# Side-chain replacements in a nanobody designed against a YafQ family toxin

The target was a type II toxin-antitoxin system YafQ family toxin from Cupriavidus.

Target sequence: MRMIEPTSQFRRDYKRELKGPYRLALQGQENELSAIIELLACDEALPARCRDHGLGGALRDCRDCHVRPDLLLIYRKPDAGTLQLIRLGSHSELGF

Starting nanobody sequence: EVQLVESGGGLVQPGGSLRLSCAASGFTFSSYFMSWVRQAPGKGLEWVSYITARLNGKNYADSVKGRFTISRDNSKNTLYLQMNSLRAEDTASYYCARIDPLEPEENVWGQGTLVTVSS

Folding the sequences together gives this model.
Amino acid sequence: MRMIEPTSQFRRDYKRELKGPYRLALQGQENELSAIIELLACDEALPARCRDHGLGGALRDCRDCHVRPDLLLIYRKPDAGTLQLIRLGSHSELGF
Amino acid sequence: EVQLVESGGGLVQPGGSLRLSCAASGFTFSSYFMSWVRQAPGKGLEWVSYITARLNGKNYADSVKGRFTISRDNSKNTLYLQMNSLRAEDTASYYCARIDPLEPEENVWGQGTLVTVSS
């Protein structure tokens, strides 16, 4: 299982989203973000609804998955033992 | 009120085994990552192991890998640490922790249980 390493920007994004419209997906018994992070850290397949896919350009080593339809987790696996959490936010917030 | 109460520490000879328990209350245990952290006398805190909430994803410090096993029973709100092949350098107070990997300042700690490995 991989070590979970949030970036400084991810932690700022996370604190912002805890105050936003998707806060229930980030806490309590319906914490969808925590569930997705567990799957990623264990190298398990994400549900089809997450639409997990690779990114291009400057982010070509990163992937995008949907915690909710308009709440994106940007992450990368830079080596065999690491899961880096890069960004969390809506399409608008992240510039997509 | 969130509470974590460790038990099972004691005196053991090198090569011996102990099983630590951590009884959790005051929160939804099955929704949180859990961890063991230790502090040897006169030293700083050393992370030992953690376990994820639902998938039992586990990770260990290199110093204990292959000798220690973390586990949890969500039906009993209890975290465990099985310690085998104990060495003198494993002597420490062992703390149970409720972990938020995204907000470490929200972590909650138990009071600890002392493990002494000595001939």

Every structure here, and every gain, loss or lack of change in binding, was computed rather than measured.

## E103L

According to the structural model, E103L increased binding to the target. In the binder's CDR3 loop, Glu103 had rested against target Tyr14. Leucine kept that contact and added the neighbouring target Lys15. An aromatic ring and the hydrocarbon stem of a lysine both offer nonpolar surface, which probably suited leucine better than a charged carboxylate. This mutant became the current lead.

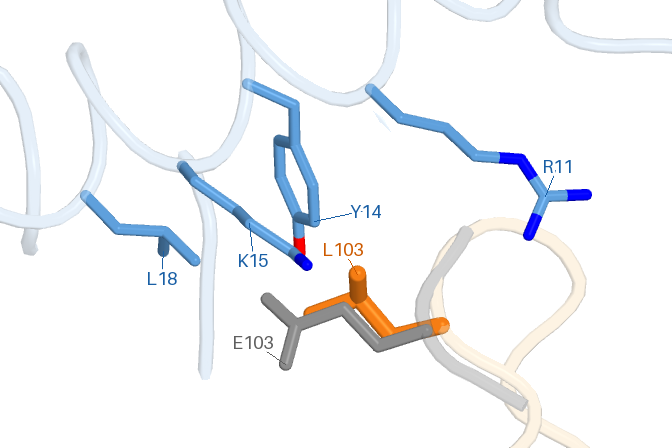
E103L with target Arg11, Tyr14, Lys15 and Leu18, showing the old side chain in gray, the new one in orange and the target's residues in blue. The close-ups each come from a single predicted structure, whose polar contacts are dashed; the text goes by what most predictions agree on, which may be fewer bonds.

## N56G

With N56G, predicted binding stayed put. Asn56, in the binder's CDR2, had made no lasting contact with the target, and glycine only grazed target Glu38. Removing the side chain apparently cost little and gained little in this setting, and the current lead was unchanged.

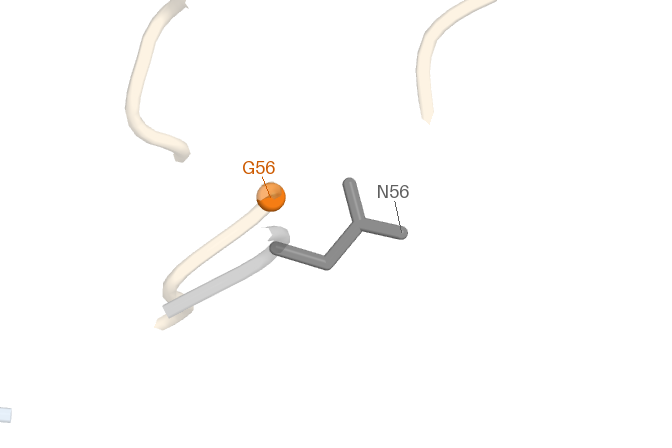
N56G, with no target residue near enough to be drawn.

## A53H

In this model, A53H appeared to leave the binder worse at binding the target. The backbone of Ala53 in CDR2 had formed a hydrogen bond with target Glu38. Histidine bonded to target Ser34 instead, while binder Pro101 gained contact with target Ile4. Fitting in the larger ring may have disturbed the backbone's hold on Glu38 by more than the new contacts repaid. The replacement was dropped.

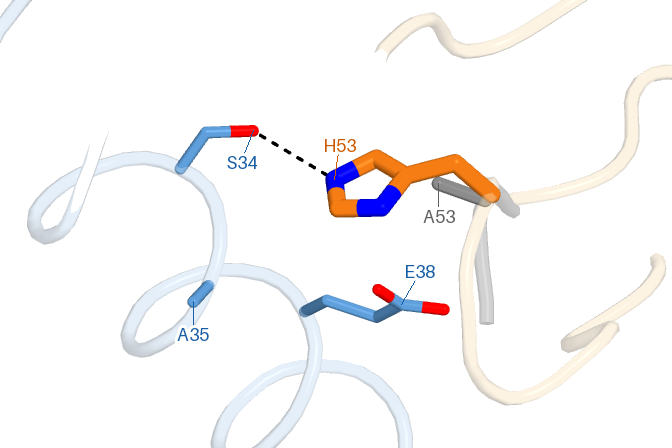
A53H beside target Ser34, Ala35 and Glu38.

## T28S

The T28S mutant was predicted to bind about as strongly as the current lead. Thr28 in CDR1 had lain against target Gln29, and serine did the same. Serine keeps threonine's hydroxyl but lacks its methyl group, so the methyl seemed to contribute little. The lead kept Thr28.

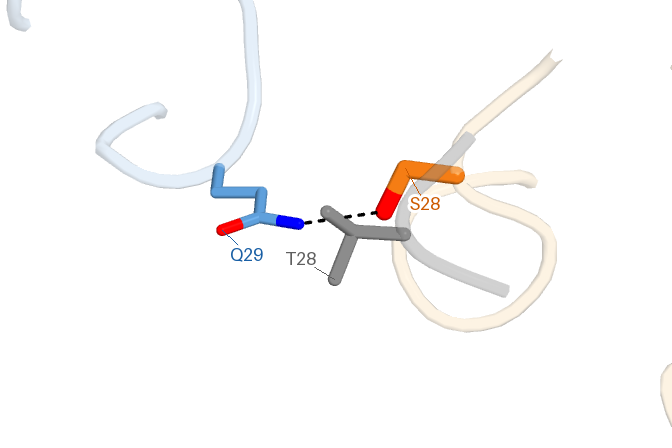
T28S beside target Gln29.

## T28S and D100Y

The form carrying T28S and D100Y was modelled as gripping the target less tightly. Asp100 in CDR3 had only brushed target Tyr14. Tyrosine lay against that residue and hydrogen-bonded both to it and to the backbone of target Leu26, while binder Pro101 picked up target Ile4. However, binder Leu102 lost target Pro6, and Ser28 now scarcely reached target Gln29.

Since T28S alone had been neutral, suspicion fell on the tyrosine or the combination, perhaps because the bulky ring shifted CDR3. New hydrogen bonds did not guarantee a better interface, and neither replacement was kept.

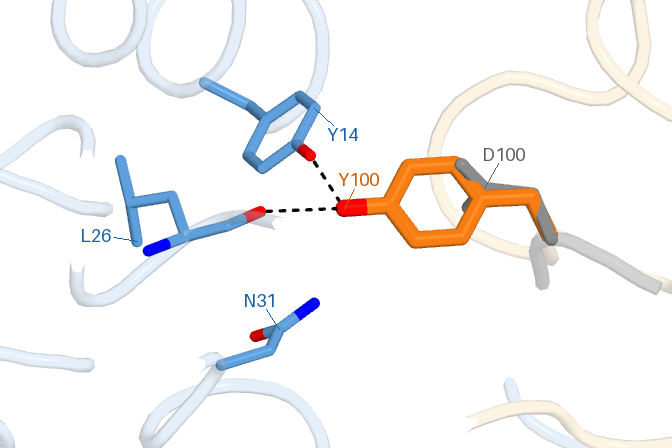
D100Y with target Tyr14, Leu26 and Asn31.

## R54L and G57A

Predicted affinity after R54L and G57A stood about level with that of the current lead. In CDR2, Arg54 had leaned on target Ala35 and Glu38. Leucine met target Leu39 instead but preserved the backbone hydrogen bond to Glu38, a bond that needs no particular side chain. Binder Ala57, like the glycine before it, only skimmed the target.

Elsewhere, binder Glu105 gained a salt bridge with target Arg11, while binder Phe33 lost target Ile4 and binder Asn59 lost its hydrogen bond to target Met1. These shifts may have cancelled out, and the lead stayed as it was.

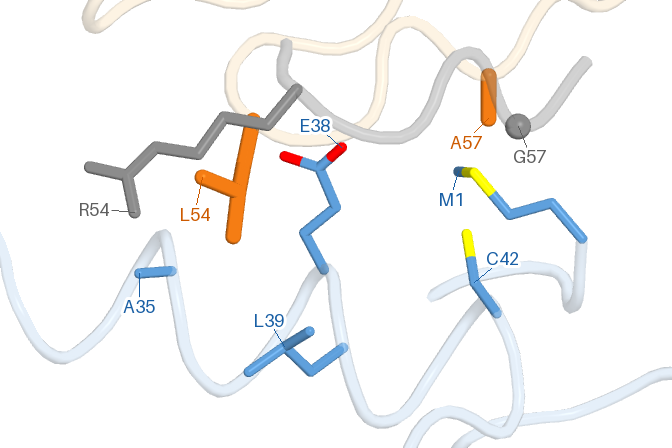
R54L and G57A with target Met1, Ala35, Glu38, Leu39 and Cys42.

## T52H

According to the structural model, T52H sharply decreased binding. Thr52 in CDR2 had fitted against target Met1 and Glu38 and hydrogen-bonded to the latter. The histidine mutant could not be placed reliably on the target, so there were no new contacts to inspect. A likely explanation was that a site suited to a small hydroxyl-bearing residue had no room for an imidazole ring. Thr52 was retained.

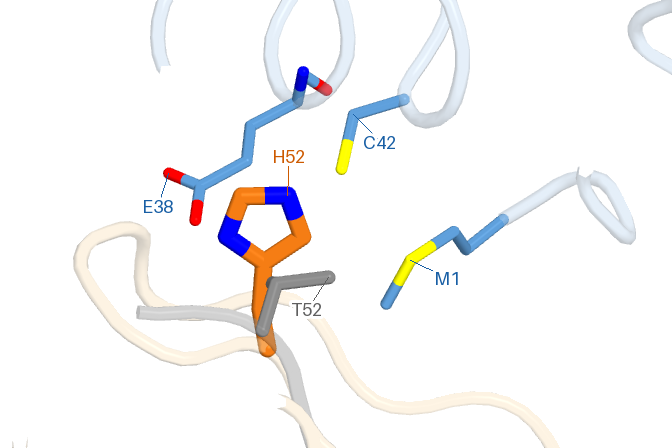
T52H with target Met1, Glu38 and Cys42.

## S31G and L103I

With S31G and L103I together, computed binding went down. Ser31 in CDR1 had lightly touched target Gln29 and Ser34, and glycine made no stable contact. In CDR3, Ile103 held on to target Tyr14 but lost Lys15, and the salt bridge from binder Glu105 to that lysine also disappeared. The losses around Lys15 looked the more important, although this mutant could not separate the two replacements. Both were set aside.

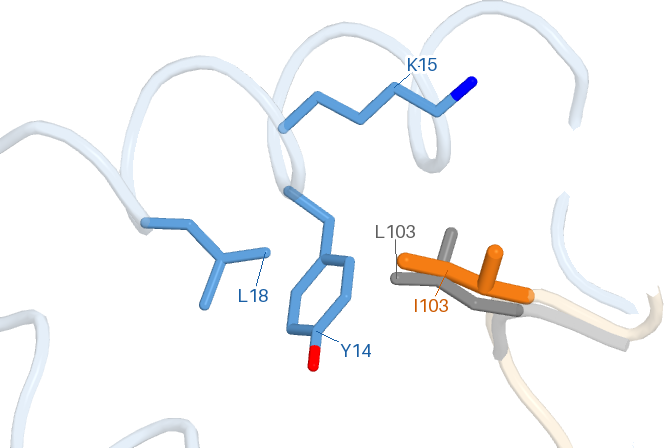
L103I with target Tyr14, Lys15 and Leu18.

## F33Q and L55F

In this model, F33Q with L55F appeared to leave the binder far worse at binding the target. Phe33 in CDR1 had contacted target Ile4 and Glu38. Leu55 in CDR2 had nestled against target Glu38, Leu39 and Cys42, with its backbone bonded to Glu38. No trustworthy bound arrangement emerged for the mutant. A rigid phenyl ring at position 55 may have been too large for that helical surface, but the glutamine could also have contributed. Neither was carried forward.

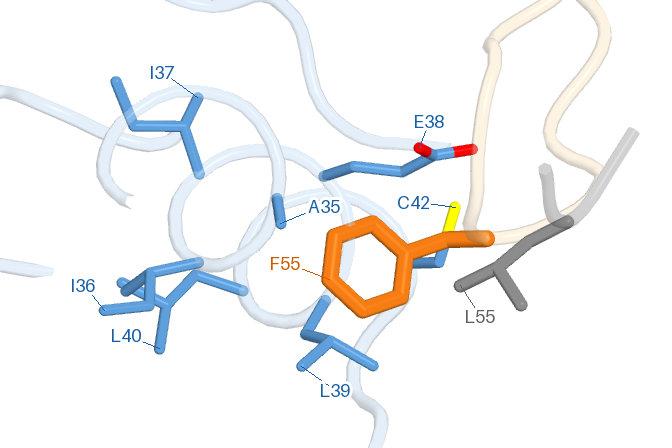
L55F, with the mutant laid onto the earlier design's pose, near target residues including Ala35, Glu38, Leu39 and Cys42.

## F33L and L55I

The mutant with F33L and L55I was expected to bind about as strongly as the current lead. Binder Ile55 still covered target Glu38, Leu39 and Cys42, though the hydrogen bonds to Glu38 from its backbone and from binder Thr52 were lost. Leu33 gave up the phenylalanine's contacts and merely grazed target Met1, while binder Pro101 took over contact with target Ile4. Preserved nonpolar coverage may explain why the pair was tolerated. The lead did not change.

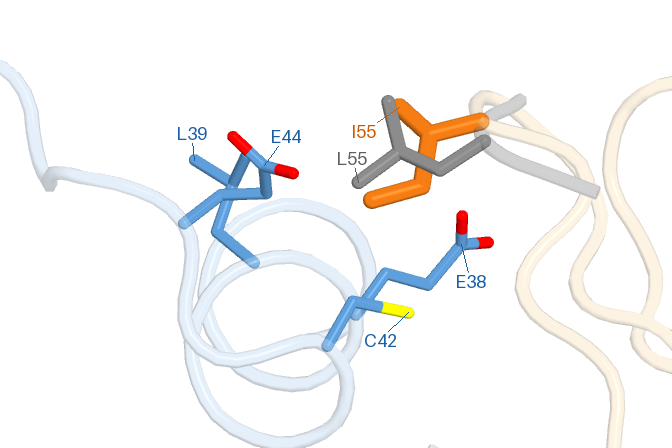
L55I with target Glu38, Leu39, Cys42 and Glu44.

## L103I

The L103I form of the binder was predicted to grip the target less tightly. Isoleucine again kept target Tyr14 and lost Lys15, showing that this replacement was harmful even without S31G. Leucine and isoleucine have the same atoms, but isoleucine branches closer to the backbone. Spanning both target residues therefore seemed to depend on shape as well as hydrophobicity. Leu103 stayed.

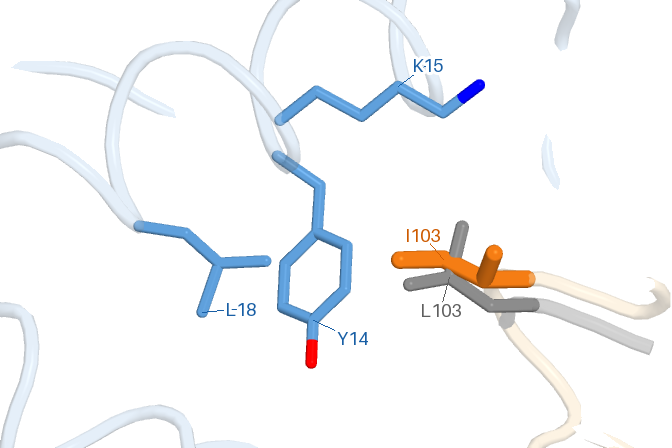
L103I beside target Tyr14, Lys15 and Leu18.

## F33D

Computed affinity after F33D stood above that of the current lead. The binder's phenylalanine had lain against target Ile4 and Glu38, whereas aspartate put a negative charge close to the equally negative Glu38, normally an unfavourable arrangement. Binder Thr28 also lost target Gln29, and binder Ala53 lost its backbone bond to Glu38.

In return, binder Lys58 formed a backbone-to-backbone hydrogen bond with target Met1, and binder Pro101 settled on target Ile4. Removing the ring may have let the binder seat differently, but the contacts did not clearly explain the gain. This mutant, carrying E103L and F33D, became the current lead.

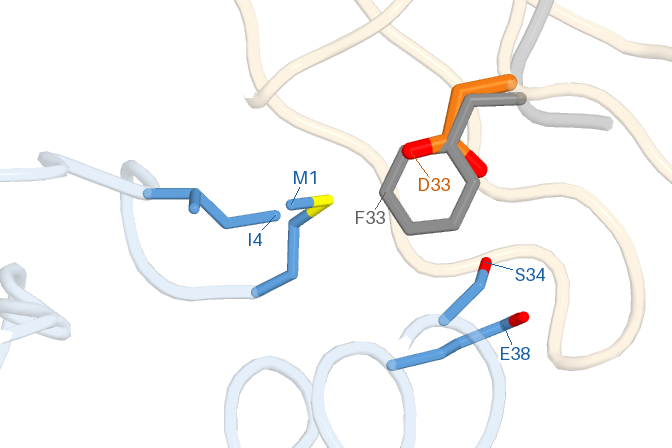
F33D with target Met1, Ile4, Ser34 and Glu38.

## A53P

According to the structural model, A53P greatly decreased binding. Binder Ala53 had by now been only in faint contact with target Glu38. With proline, the binder adopted a different pose, in which position 53 just brushed target Gly28. Proline restricts backbone geometry, and CDR2 as it then stood may have been unable to absorb that constraint. The mutant was not kept.

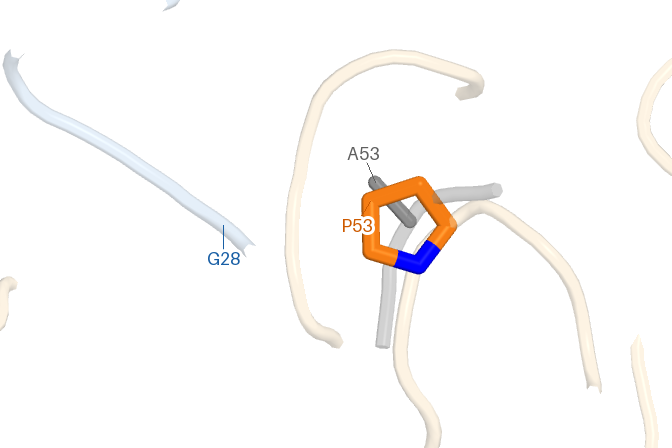
A53P near target Gly28, with the old binder laid onto the new pose.

## A53P and N56G

With A53P and N56G together, predicted binding went up. Binder Pro53 now sat against target Glu38, while Gly56 touched it as lightly as asparagine had. Binder Arg54 gained contact with target Ser34 and Ala35, binder Thr28 recovered target Gln29, and binder Asp33 no longer crowded the charge of Glu38.

Proline alone had been very damaging, and glycine alone had been neutral in an earlier lead, so the benefit seemed to belong to the pair. Glycine can adopt backbone angles that other residues avoid, and it plausibly gave the loop enough slack to accommodate proline. Both replacements joined the current lead.

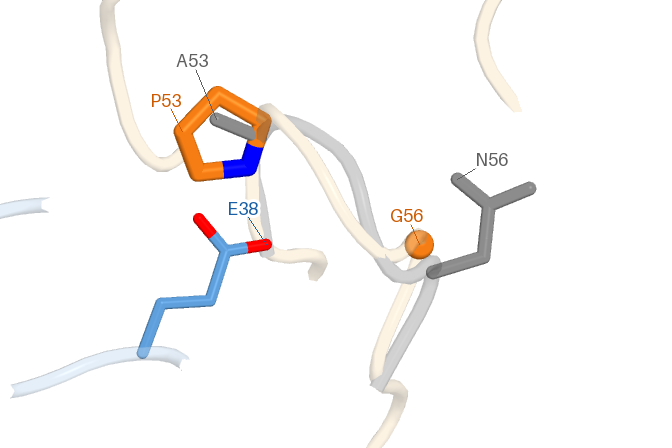
A53P and N56G with target Glu38.

## L102F

In this model, L102F appeared to make the nanobody a poorer binder. Leu102 in CDR3 had occupied a hydrophobic patch formed by target Pro6, Phe10, Tyr14 and Ile37. Phenylalanine lost Pro6, reached target Leu33 and Leu85, and kept the backbone hydrogen bond to target Arg11.

Binder Asn59 gained target Met3, but the binder's Pro101 and Pro104 came away from target Ile4 and Arg11, respectively. The larger ring may have reached further at the price of unseating the surrounding loop. It was rejected.

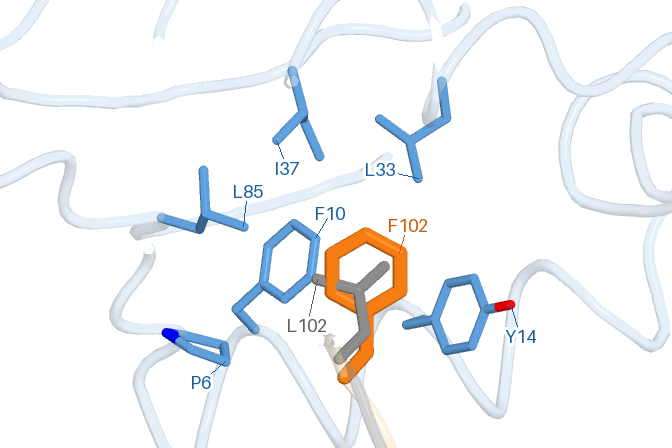
L102F with target Pro6, Phe10, Tyr14, Leu33, Ile37 and Leu85.

## N59S and L102V

The mutant with N59S and L102V was predicted to bind more strongly. In CDR2, Asn59 had hydrogen-bonded to the backbone of target Met1, which serine hardly reached. In CDR3, Val102 gave up target Pro6 and Ile37 but kept Phe10 and Tyr14, and it now lay against target Arg11 while retaining its backbone bond there. Binder Leu103 also gained contact with Arg11 as binder Pro104 lost it.

The smaller valine may have let CDR3 sit more snugly along the target helix, though neither replacement was tested alone. Both were carried into the current lead.

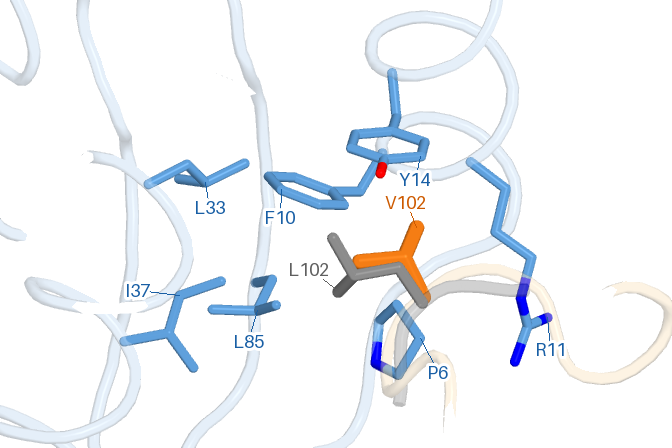
L102V with target Pro6, Phe10, Arg11, Tyr14, Leu33, Ile37 and Leu85.

## P101F

The P101F form of the binder was modelled as holding the target less tightly. Pro101 in CDR3 had rested on target Ile4, whereas phenylalanine contacted target Ser34 and Ile37. The replacement sacrificed both the Ile4 contact and proline's restraint on the backbone, and either loss could have outweighed the new packing. Pro101 remained.

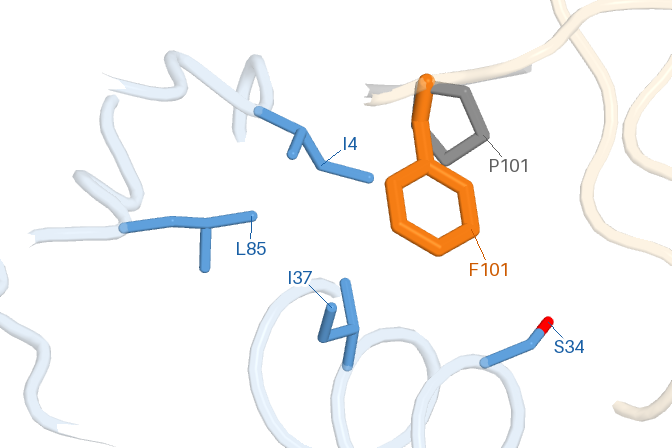
P101F with target Ile4, Ser34, Ile37 and Leu85.

## S59D and V102Y

Predicted affinity after S59D and V102Y stood far below that of the current lead. Binder Ser59 had only skimmed target Met1, but Val102 had engaged target Phe10, Arg11 and Tyr14. The mutant yielded no dependable complex. Given the earlier result with phenylalanine, an oversized ring at position 102 was a reasonable suspect, although the new charge at position 59 could not be cleared of blame. Both were discarded.

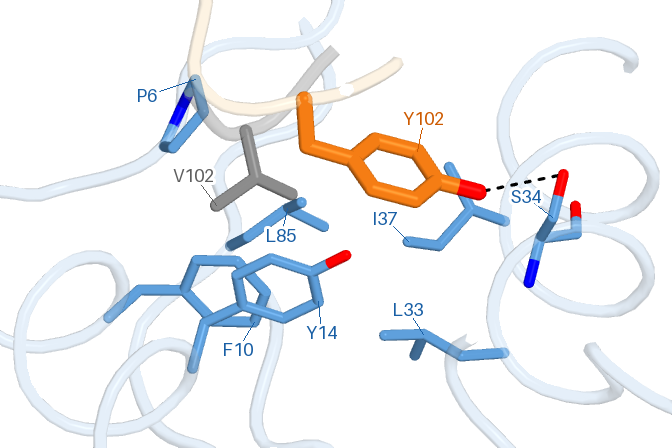
V102Y with target Pro6, Phe10, Tyr14, Leu33, Ser34, Ile37 and Leu85.

## S59I and L103N

According to the structural model, S59I with L103N greatly decreased binding. Binder Ile59 made fuller contact with target Met1 than serine had. However, where Leu103 had spanned target Arg11, Tyr14 and Lys15, asparagine only grazed Tyr14. Binder Val102 lost its backbone bond to Arg11, and binder Arg54 lost its hydrogen bond to target Ser34 and its contact with target Ala35. A polar amide probably served this surface poorly, though its effect was not isolated. The lead was left unchanged.

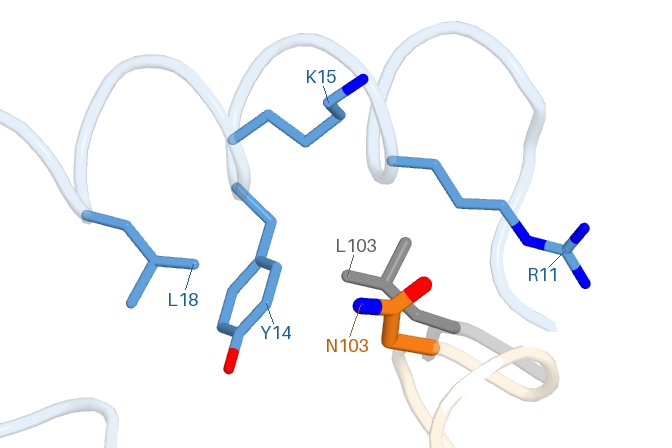
L103N with target Arg11, Tyr14, Lys15 and Leu18.

## The resulting design

The best design carried F33D, A53P, N56G, N59S, L102V and E103L. It was predicted to bind far better than the starting nanobody, and its interface was modelled with confidence.

Final sequence: EVQLVESGGGLVQPGGSLRLSCAASGFTFSSYDMSWVRQAPGKGLEWVSYITPRLGGKSYADSVKGRFTISRDNSKNTLYLQMNSLRAEDTASYYCARIDPVLPEENVWGQGTLVTVSS

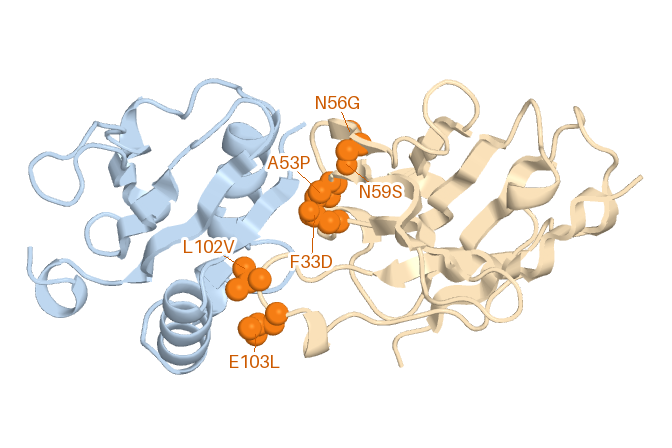
The whole final complex, with the target in pale blue, the binder in pale orange and the side chains that differ from the start as orange spheres.

## What this target wants from a binder

The predictions favored a CDR3 with modestly sized nonpolar side chains against the target helix bearing Phe10, Arg11, Tyr14 and Lys15. Binder Val102 and Leu103 covered that surface, with Pro101 resting on target Ile4 and Glu105 forming a salt bridge with target Lys15. At position 103, leucine did better than either glutamate or isoleucine.

They also favored a CDR2 gathered around target Glu38. That meant a small hydrogen-bonding threonine at binder position 52, backbone bonds from positions 54 and 55, and an aliphatic side chain at 55 against target Leu39 and Cys42. The backbone of binder Lys58 held target Met1, and position 33 did better with aspartate than phenylalanine, for reasons that remained unclear.

The main thing to avoid, by these predictions, was added ring bulk. Every mutant that introduced an aromatic side chain at binder position 52, 53, 55, 100, 101 or 102 fared worse, although some carried a second replacement. Proline at position 53 was also disfavored on its own, and helped only when paired with glycine at position 56.